Researcher: A tryptophan on one of the target's strands lies beneath the binder's second helix, among other aromatic side chains. The target is an ATPase from Bacillus sp. FJAT-27225, or possibly one domain of it, and the binder is a 70-residue minibinder.

Target sequence: MPESAPEFTITRTLNARRELVWRAWTEEKELADWLPSTPMESISFDVREGGRYRYTMVNNETGEEYPTGGVFLDVVPFERLVFTWGYPDAPIEDSPVVTLTLTALGDRTEMIFNLRGFAGHPGDRYVYDGWSDALDKIVKKYT

Starting binder: MSEQRKKFEELQEELKKLIQKVDGDPFINLSFVRFLLEIEARHSKDQSEVIEKLEKIIERLKEYLERKKQ

Predicted starting complex, target first:
């Protein structure tokens, strides 16, 4: 039996309805606004169960490219998005899994970001801080 | 642990310390890149490519920090 996997959760409240927050995660033009150093033309998201996504982060100083991607494991519009994260074509079985949950708070949204597969904490300059910074860019779009 | 794994971890720790000296992400989200490179390293038998990527990032960040002292 597998032992409990390391995981962490980041929660944010956004001044936007779930439909707008959903677009930030699923529409390529919206993704381009917050994905780190990612040219819009590199973004390809097939947002459906079993669909694949990819984007390429580019180091502004060196031009070095970091292809990134995964597979959508569950897609419940406006409510839940589950996907692996890593490099394109990484094995699903050993990839971290993100579960994004959106809950309506009137005209606002509670966004719960859970990552399973890695331990994370504020200040780690790693998995937690990387995602926290990215999520903050989404939040700022609606403040 | 393998020699490559030890080197990879040493570079990751060095990069973590350098990141703490900068304000923001001057080139790219370095925390994301560290995470992505860990995933690549875990799925590779040969970590020489990820090690080279880390060395290059570290070299450029050190140059950036030296310029900021001026």
């Amino acid at each position: 039996m597998p032992e409990s996997a390391p995981e962490f959760t980041i929660t944010r409240t956004l001044n936007a309805r779930r439909e707008l927050v959903w677009r930030a995660w699923t529409e390529e033009k919206e993704l381009a606004d917050w994905l780190p150093s990612t040219p819009m033309e590199s973004i390809s998201f097939d947002v459906r169960e079993g669909g694949r996504y990819r984007y390429t982060m580019v180091n502004n100083e060196t031009g070095e490219e970091y292809p990134t991607g995964g597979v959508f494991l569950d897609v419940v519009p406006f409510e839940r998005l589950v996907f692996t994260w890593g490099y394109p074509d990484a094995p699903i079985e050993d990839s971290p899994v993100v579960t994004l949950t959106l809950t309506a708070l009137g005209d606002r949204t509670e966004m719960i970001f859970n990552l399973r597969g890695f331990a994370g904490h504020p200040g780690d300059r790693y998995v937690y801080d990387g995602w926290s910074d990215a999520l903050d860019k989404i939040v700022k779009k609606y403040t | 642990m393998s020699e490559q794994r030890k080197k990879f971890e040493e570079l990751q720790e060095e990069l973590k310390k350098l990141i703490q000296k900068v304000d923001g992400d001057p080139f790219i989200n370095l925390s994301f890149v560290r995470f992505l490179l860990e995933i690549e390293a875990r799925h590779s038998k040969d970590q020489s490519e990820v090690i080279e990527k880390l060395e290059k990032i570290i070299e450029r960040l050190k140059e950036y920090l030296e310029r900021k002292k001026q």

Modeller: That tryptophan is the target's Trp85. Every complex here is a computed model, and every binding outcome is a prediction, not a measurement.

Researcher: What does the first candidate, E40S in the binder's second helix, do?

Modeller: It is predicted to bind worse than the start. Glu40 rests against the target's Tyr87, which the short serine hardly reaches. The lost packing may contribute.

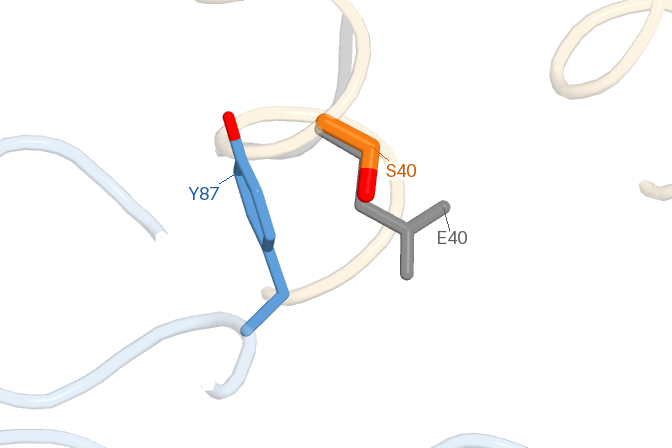
E40S beside the target's Tyr87, with the old side chain gray, the new one orange and target residues blue. In every panel, a dashed line is a polar contact in that particular model; some don't hold up in repeat predictions, and the text doesn't count them.

Researcher: And E40F?

Modeller: This too is predicted to bind worse, so the start stands. Phenylalanine keeps the Tyr87 contact, suggesting that touching this ring is not enough. Elsewhere, the binder's Phe35 loses the target's Trp131.

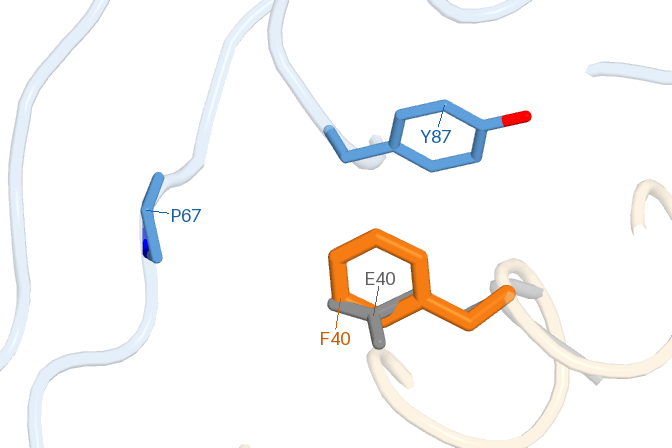
E40F with the target's Pro67 and Tyr87.

Researcher: What about I39M, next door?

Modeller: It is predicted to bind far better and becomes the best design so far. Ile39 touches the target's Trp85, Gly86, Tyr87, Pro96 and Phe118; methionine gives up Trp85 and Gly86. Meanwhile the binder's Phe35 gains Gly86 and its Leu36 gains the target's Met57. A flexible, unbranched side chain may let these neighbours settle more comfortably.

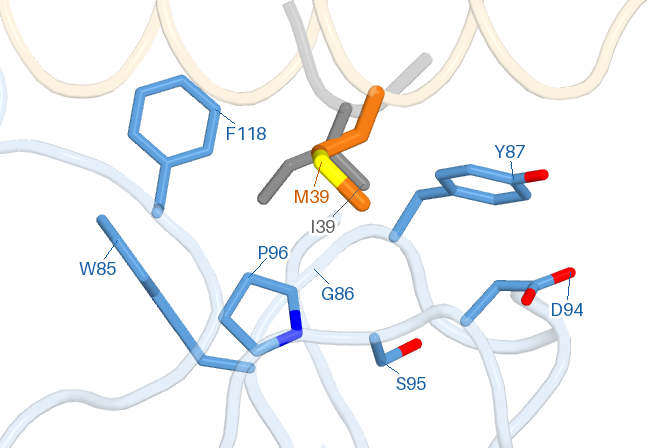
I39M among target residues including Trp85, Tyr87, Pro96 and Phe118.

Researcher: With Met39 carried forward, how does F35L fare, a helical turn earlier?

Modeller: The prediction is that it binds worse. Leucine retains the target's Trp85, Phe118 and Val127 but loses Gly86 and Pro96. It is probably too short to fill this hydrophobic space.

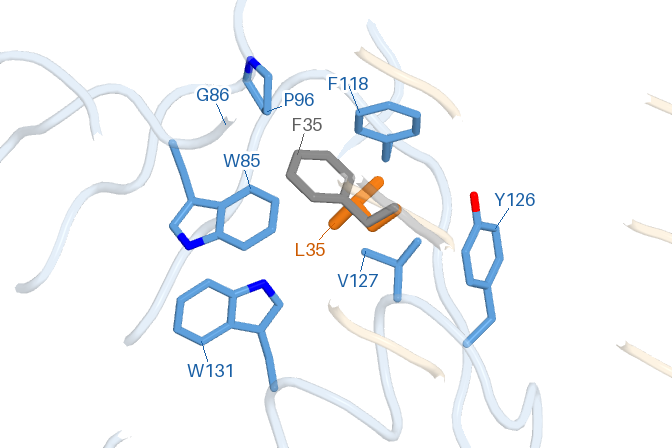
F35L among target residues including Trp85, Pro96, Phe118 and Val127.

Researcher: And F32I, on the same face of the helix?

Modeller: That candidate is predicted to bind far worse. Phe32 lies against the target's Pro36, Met57, Trp85, Gly130 and Trp131. Isoleucine loses Pro36 and Trp131, and the binder's Glu40 comes off Tyr87. A smaller side chain branched near the backbone seems a poor replacement for the flat ring.

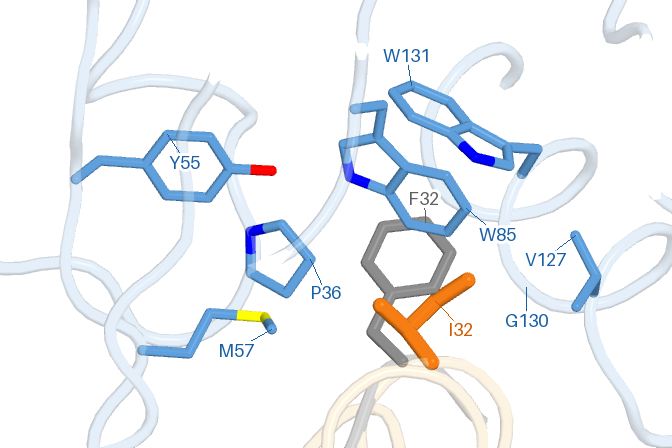
F32I among target residues including Pro36, Met57, Trp85 and Trp131.

Researcher: What happens with D23E, in the loop before the second helix?

Modeller: It is predicted to bind better, so D23E/I39M is now the best design so far. Neither acid has a lasting target contact, so the effect looks indirect. The binder's Asp25 gains a salt bridge to the target's Lys137, and its Phe27 moves from the target's Asn60 and Glu61 to Arg125 and Asp129. The longer side chain may reposition the start of the helix.

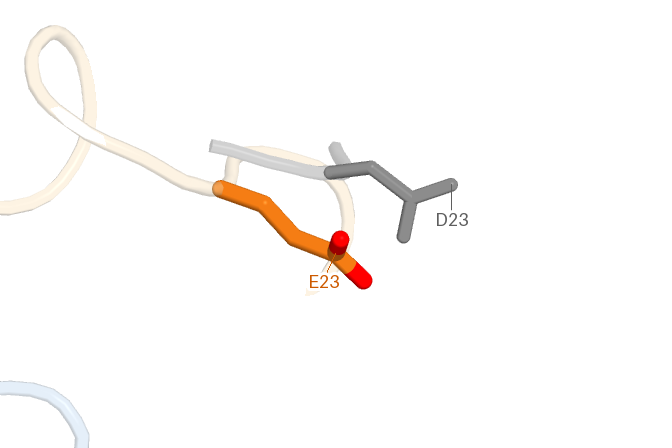
D23E, with no target residue near enough to draw.

Researcher: Does Q20E, in the first helix, change anything?

Modeller: Predicted binding is about the same, and the substitution is not kept. Gln20 leans on the target's Arg125, while glutamate only grazes it. The opposite charges might suggest a salt bridge, but none appears.

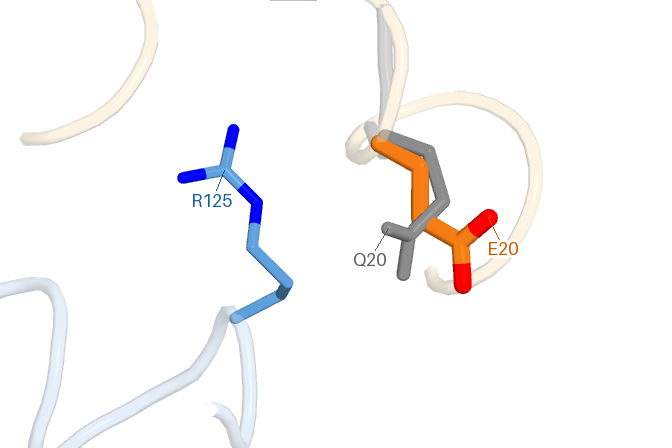
Q20E beside the target's Arg125.

Researcher: What about E40Q?

Modeller: Glutamine is predicted to bind worse. It still meets Tyr87, but the binder's Asp25 loses its salt bridge and Phe27 returns to the target's Asn60 and Glu61. Serine, phenylalanine and glutamine all remove a negative charge, so that charge may matter, although the contacts show no charged partner for it.

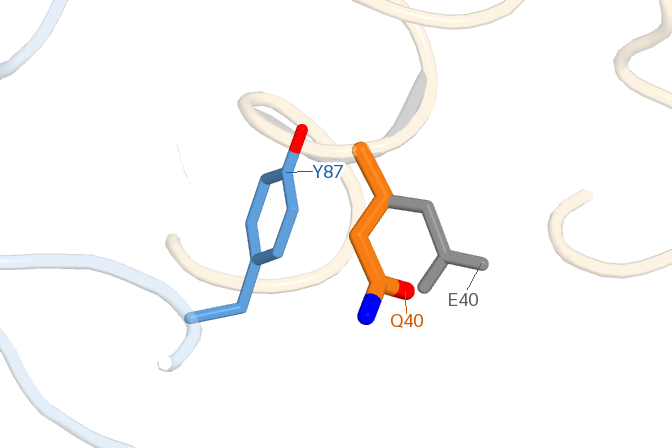
E40Q beside the target's Tyr87.

Researcher: How does F32L compare with the best design so far?

Modeller: It is predicted to bind worse. Leucine touches the same target residues as phenylalanine, so those contacts do not explain the drop. Presumably it fills the space between Trp85 and Trp131 less fully than a ring.

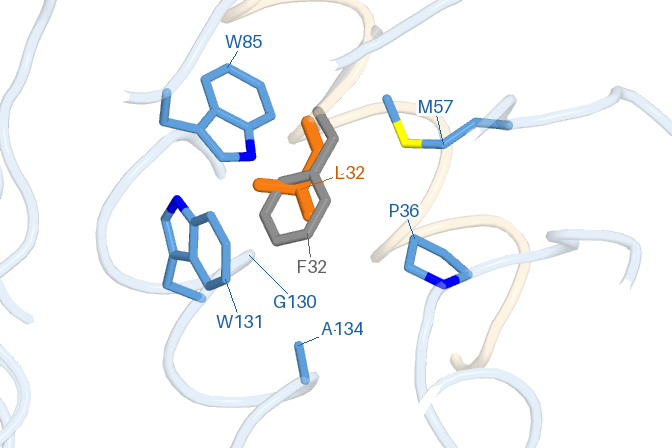
F32L among target residues including Pro36, Met57, Trp85 and Trp131.

Researcher: And F27L, near the start of the second helix?

Modeller: The models have it binding worse. Phe27 spreads over the target's Arg125, Asp129, Gly130 and Asp133, whereas leucine keeps only Arg125. A broad ring probably covers this surface better, with glycine leaving it room to approach. The salt bridge from the binder's Lys56 to the target's Glu64 also goes.

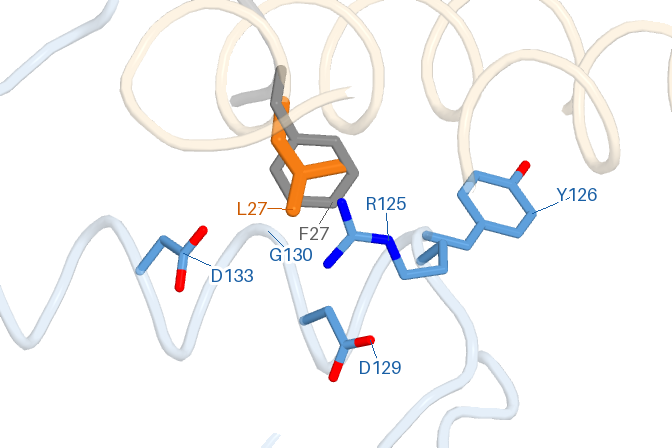
F27L with the target's Arg125, Tyr126, Asp129, Gly130 and Asp133.

Researcher: What does F35M do?

Modeller: It leaves predicted binding about level, and Phe35 stays. Like leucine, methionine loses the target's Gly86 and Pro96, but it also reaches Tyr126 and Trp131. Those gains may compensate, suggesting that hydrophobic reach matters more here than aromaticity.

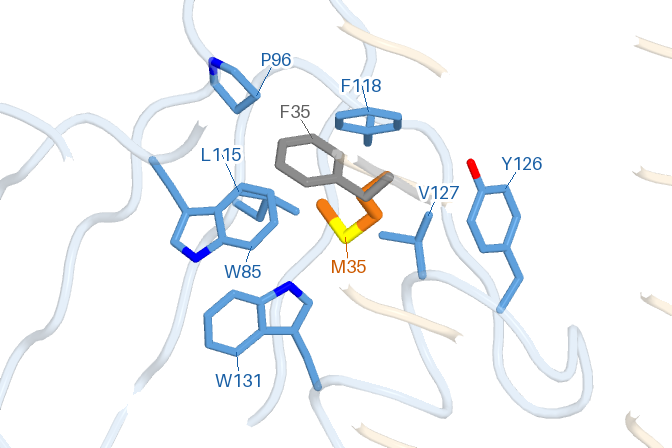
F35M among target residues including Trp85, Phe118, Tyr126 and Trp131.

Researcher: And V33Q, also in the second helix?

Modeller: This candidate is predicted to bind worse. Val33 sits against the target's Tyr66; glutamine keeps that contact and adds a hydrogen bond to the target's Asn59. The new bond may not repay the cost of taking a polar amide out of water.

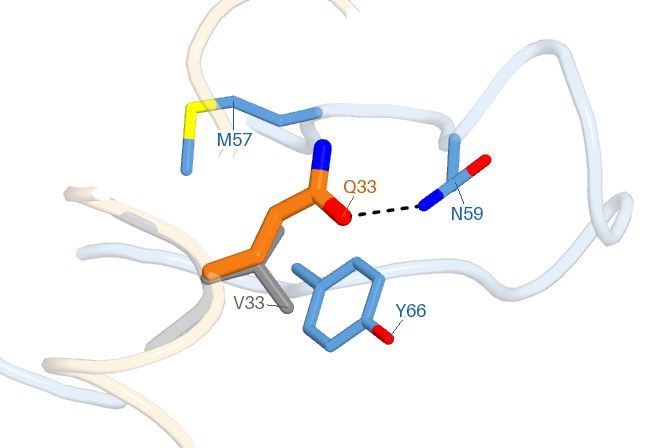
V33Q with the target's Met57, Asn59 and Tyr66.

Researcher: What about P26E, at the beginning of that helix?

Modeller: Predicted binding is essentially unchanged, so proline remains. Pro26 only brushes the target's Asn60. Glutamate packs against the target's Glu61 but brings like charges together, and the effects may cancel.

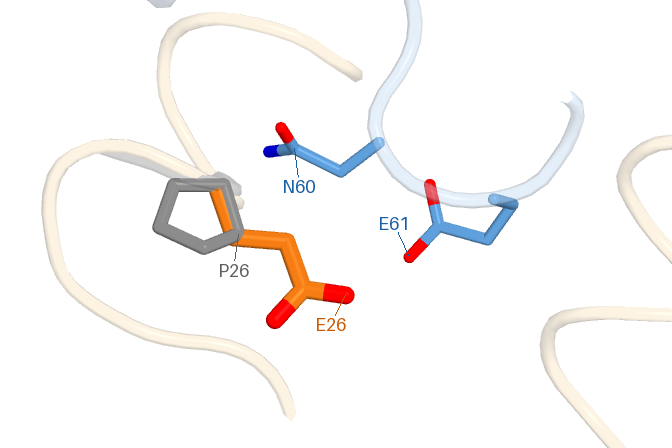
P26E near the target's Asn60 and Glu61.

Researcher: How does L30I, a turn further along, fare?

Modeller: It is predicted to bind about as well and is not adopted. Leu30 skims the target's Asn59 and Glu61, and isoleucine skims just Asn59. With so little contact, the shape probably matters little.

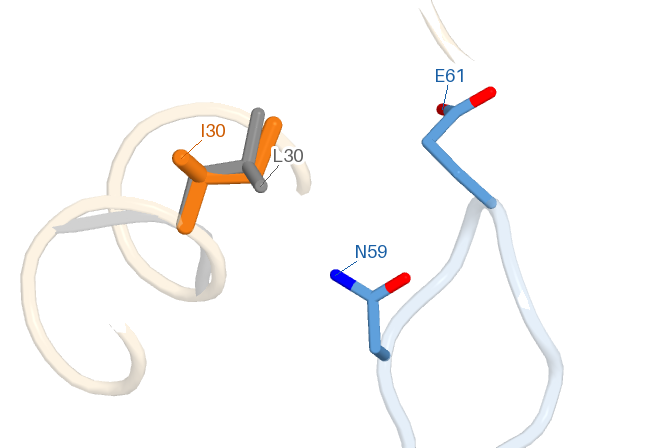
L30I near the target's Asn59 and Glu61.

Researcher: And F32V?

Modeller: Valine is predicted to bind far worse. Of Phe32's target partners it keeps only Met57, the binder shifts on the target, and the Asp25 salt bridge breaks. This suggests the ring helps hold the whole helix in place.

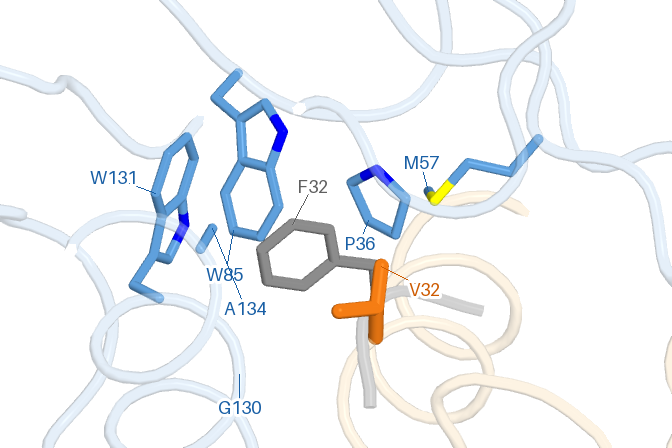
F32V among target residues including Met57, Trp85 and Trp131.

Researcher: What about F32P?

Modeller: With proline, the binder is also predicted to bind far worse. Again only the Met57 contact survives and the binder moves. Besides being small, proline lacks the backbone NH that a helix uses for hydrogen bonding, which may add strain.

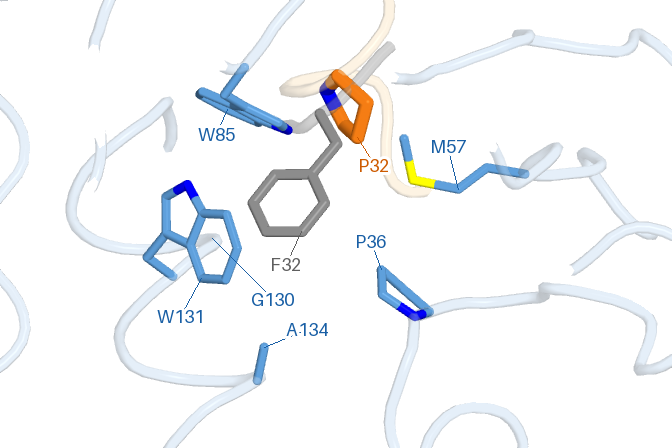
F32P among target residues including Pro36, Met57 and Trp85.

Researcher: And N29F, early in the second helix?

Modeller: No real change in binding is predicted, so Asn29 stays. It hydrogen-bonds to the target's Asn59 and the backbone of Val58. Phenylalanine instead packs against those residues and the target's Ser37, Met57 and Tyr66, apparently an even trade.

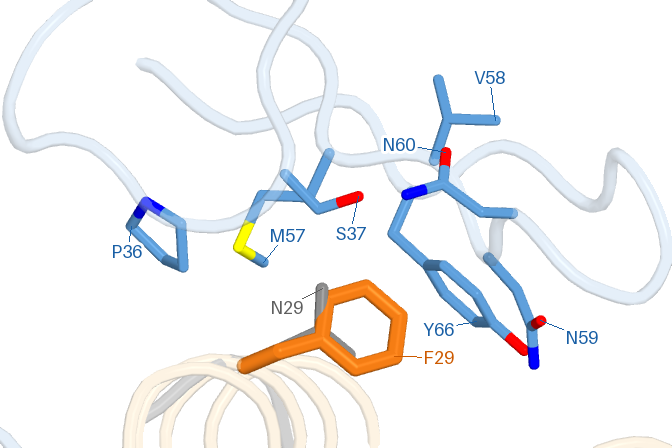
N29F among target residues including Ser37, Met57, Val58, Asn59 and Tyr66.

Researcher: Which design is best overall?

Modeller: D23E/I39M, which is predicted to bind far better than the start, with a confidently modelled interface.

Final binder: MSEQRKKFEELQEELKKLIQKVEGDPFINLSFVRFLLEMEARHSKDQSEVIEKLEKIIERLKEYLERKKQ

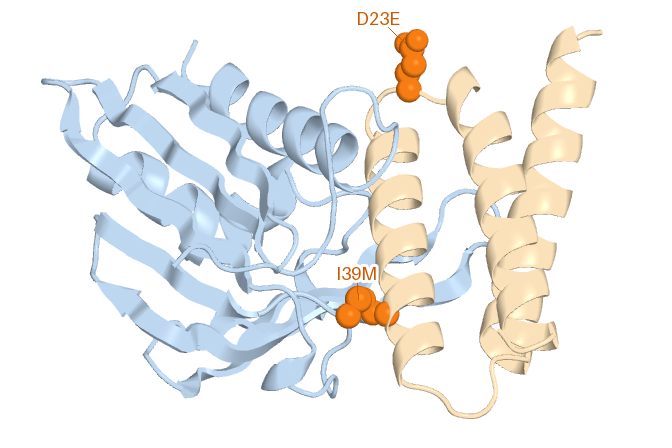
The final complex, with the target pale blue, the binder pale orange and the substituted side chains as orange spheres.

Researcher: So what does this target want from a binder?

Modeller: The predictions favor a helix that lays large hydrophobic side chains around the target's Trp85. Binder position 32 is the most demanding, preferring phenylalanine to every replacement tried. Position 35 takes phenylalanine or methionine, and position 39 prefers methionine to isoleucine beside the target's Tyr87, Pro96 and Phe118.

Around that core, they favor the binder's Phe27 over the target's Gly130, Val33 against Tyr66 and Glu40 against Tyr87. Glu23 seems to help indirectly, accompanied by the salt bridge from the binder's Asp25 to the target's Lys137. Binder positions 20, 26, 29 and 30 tolerate the substitutions tried.

They argue against leucine at 27 or 35, anything smaller at 32, glutamine at 33 and losing the acid at 40.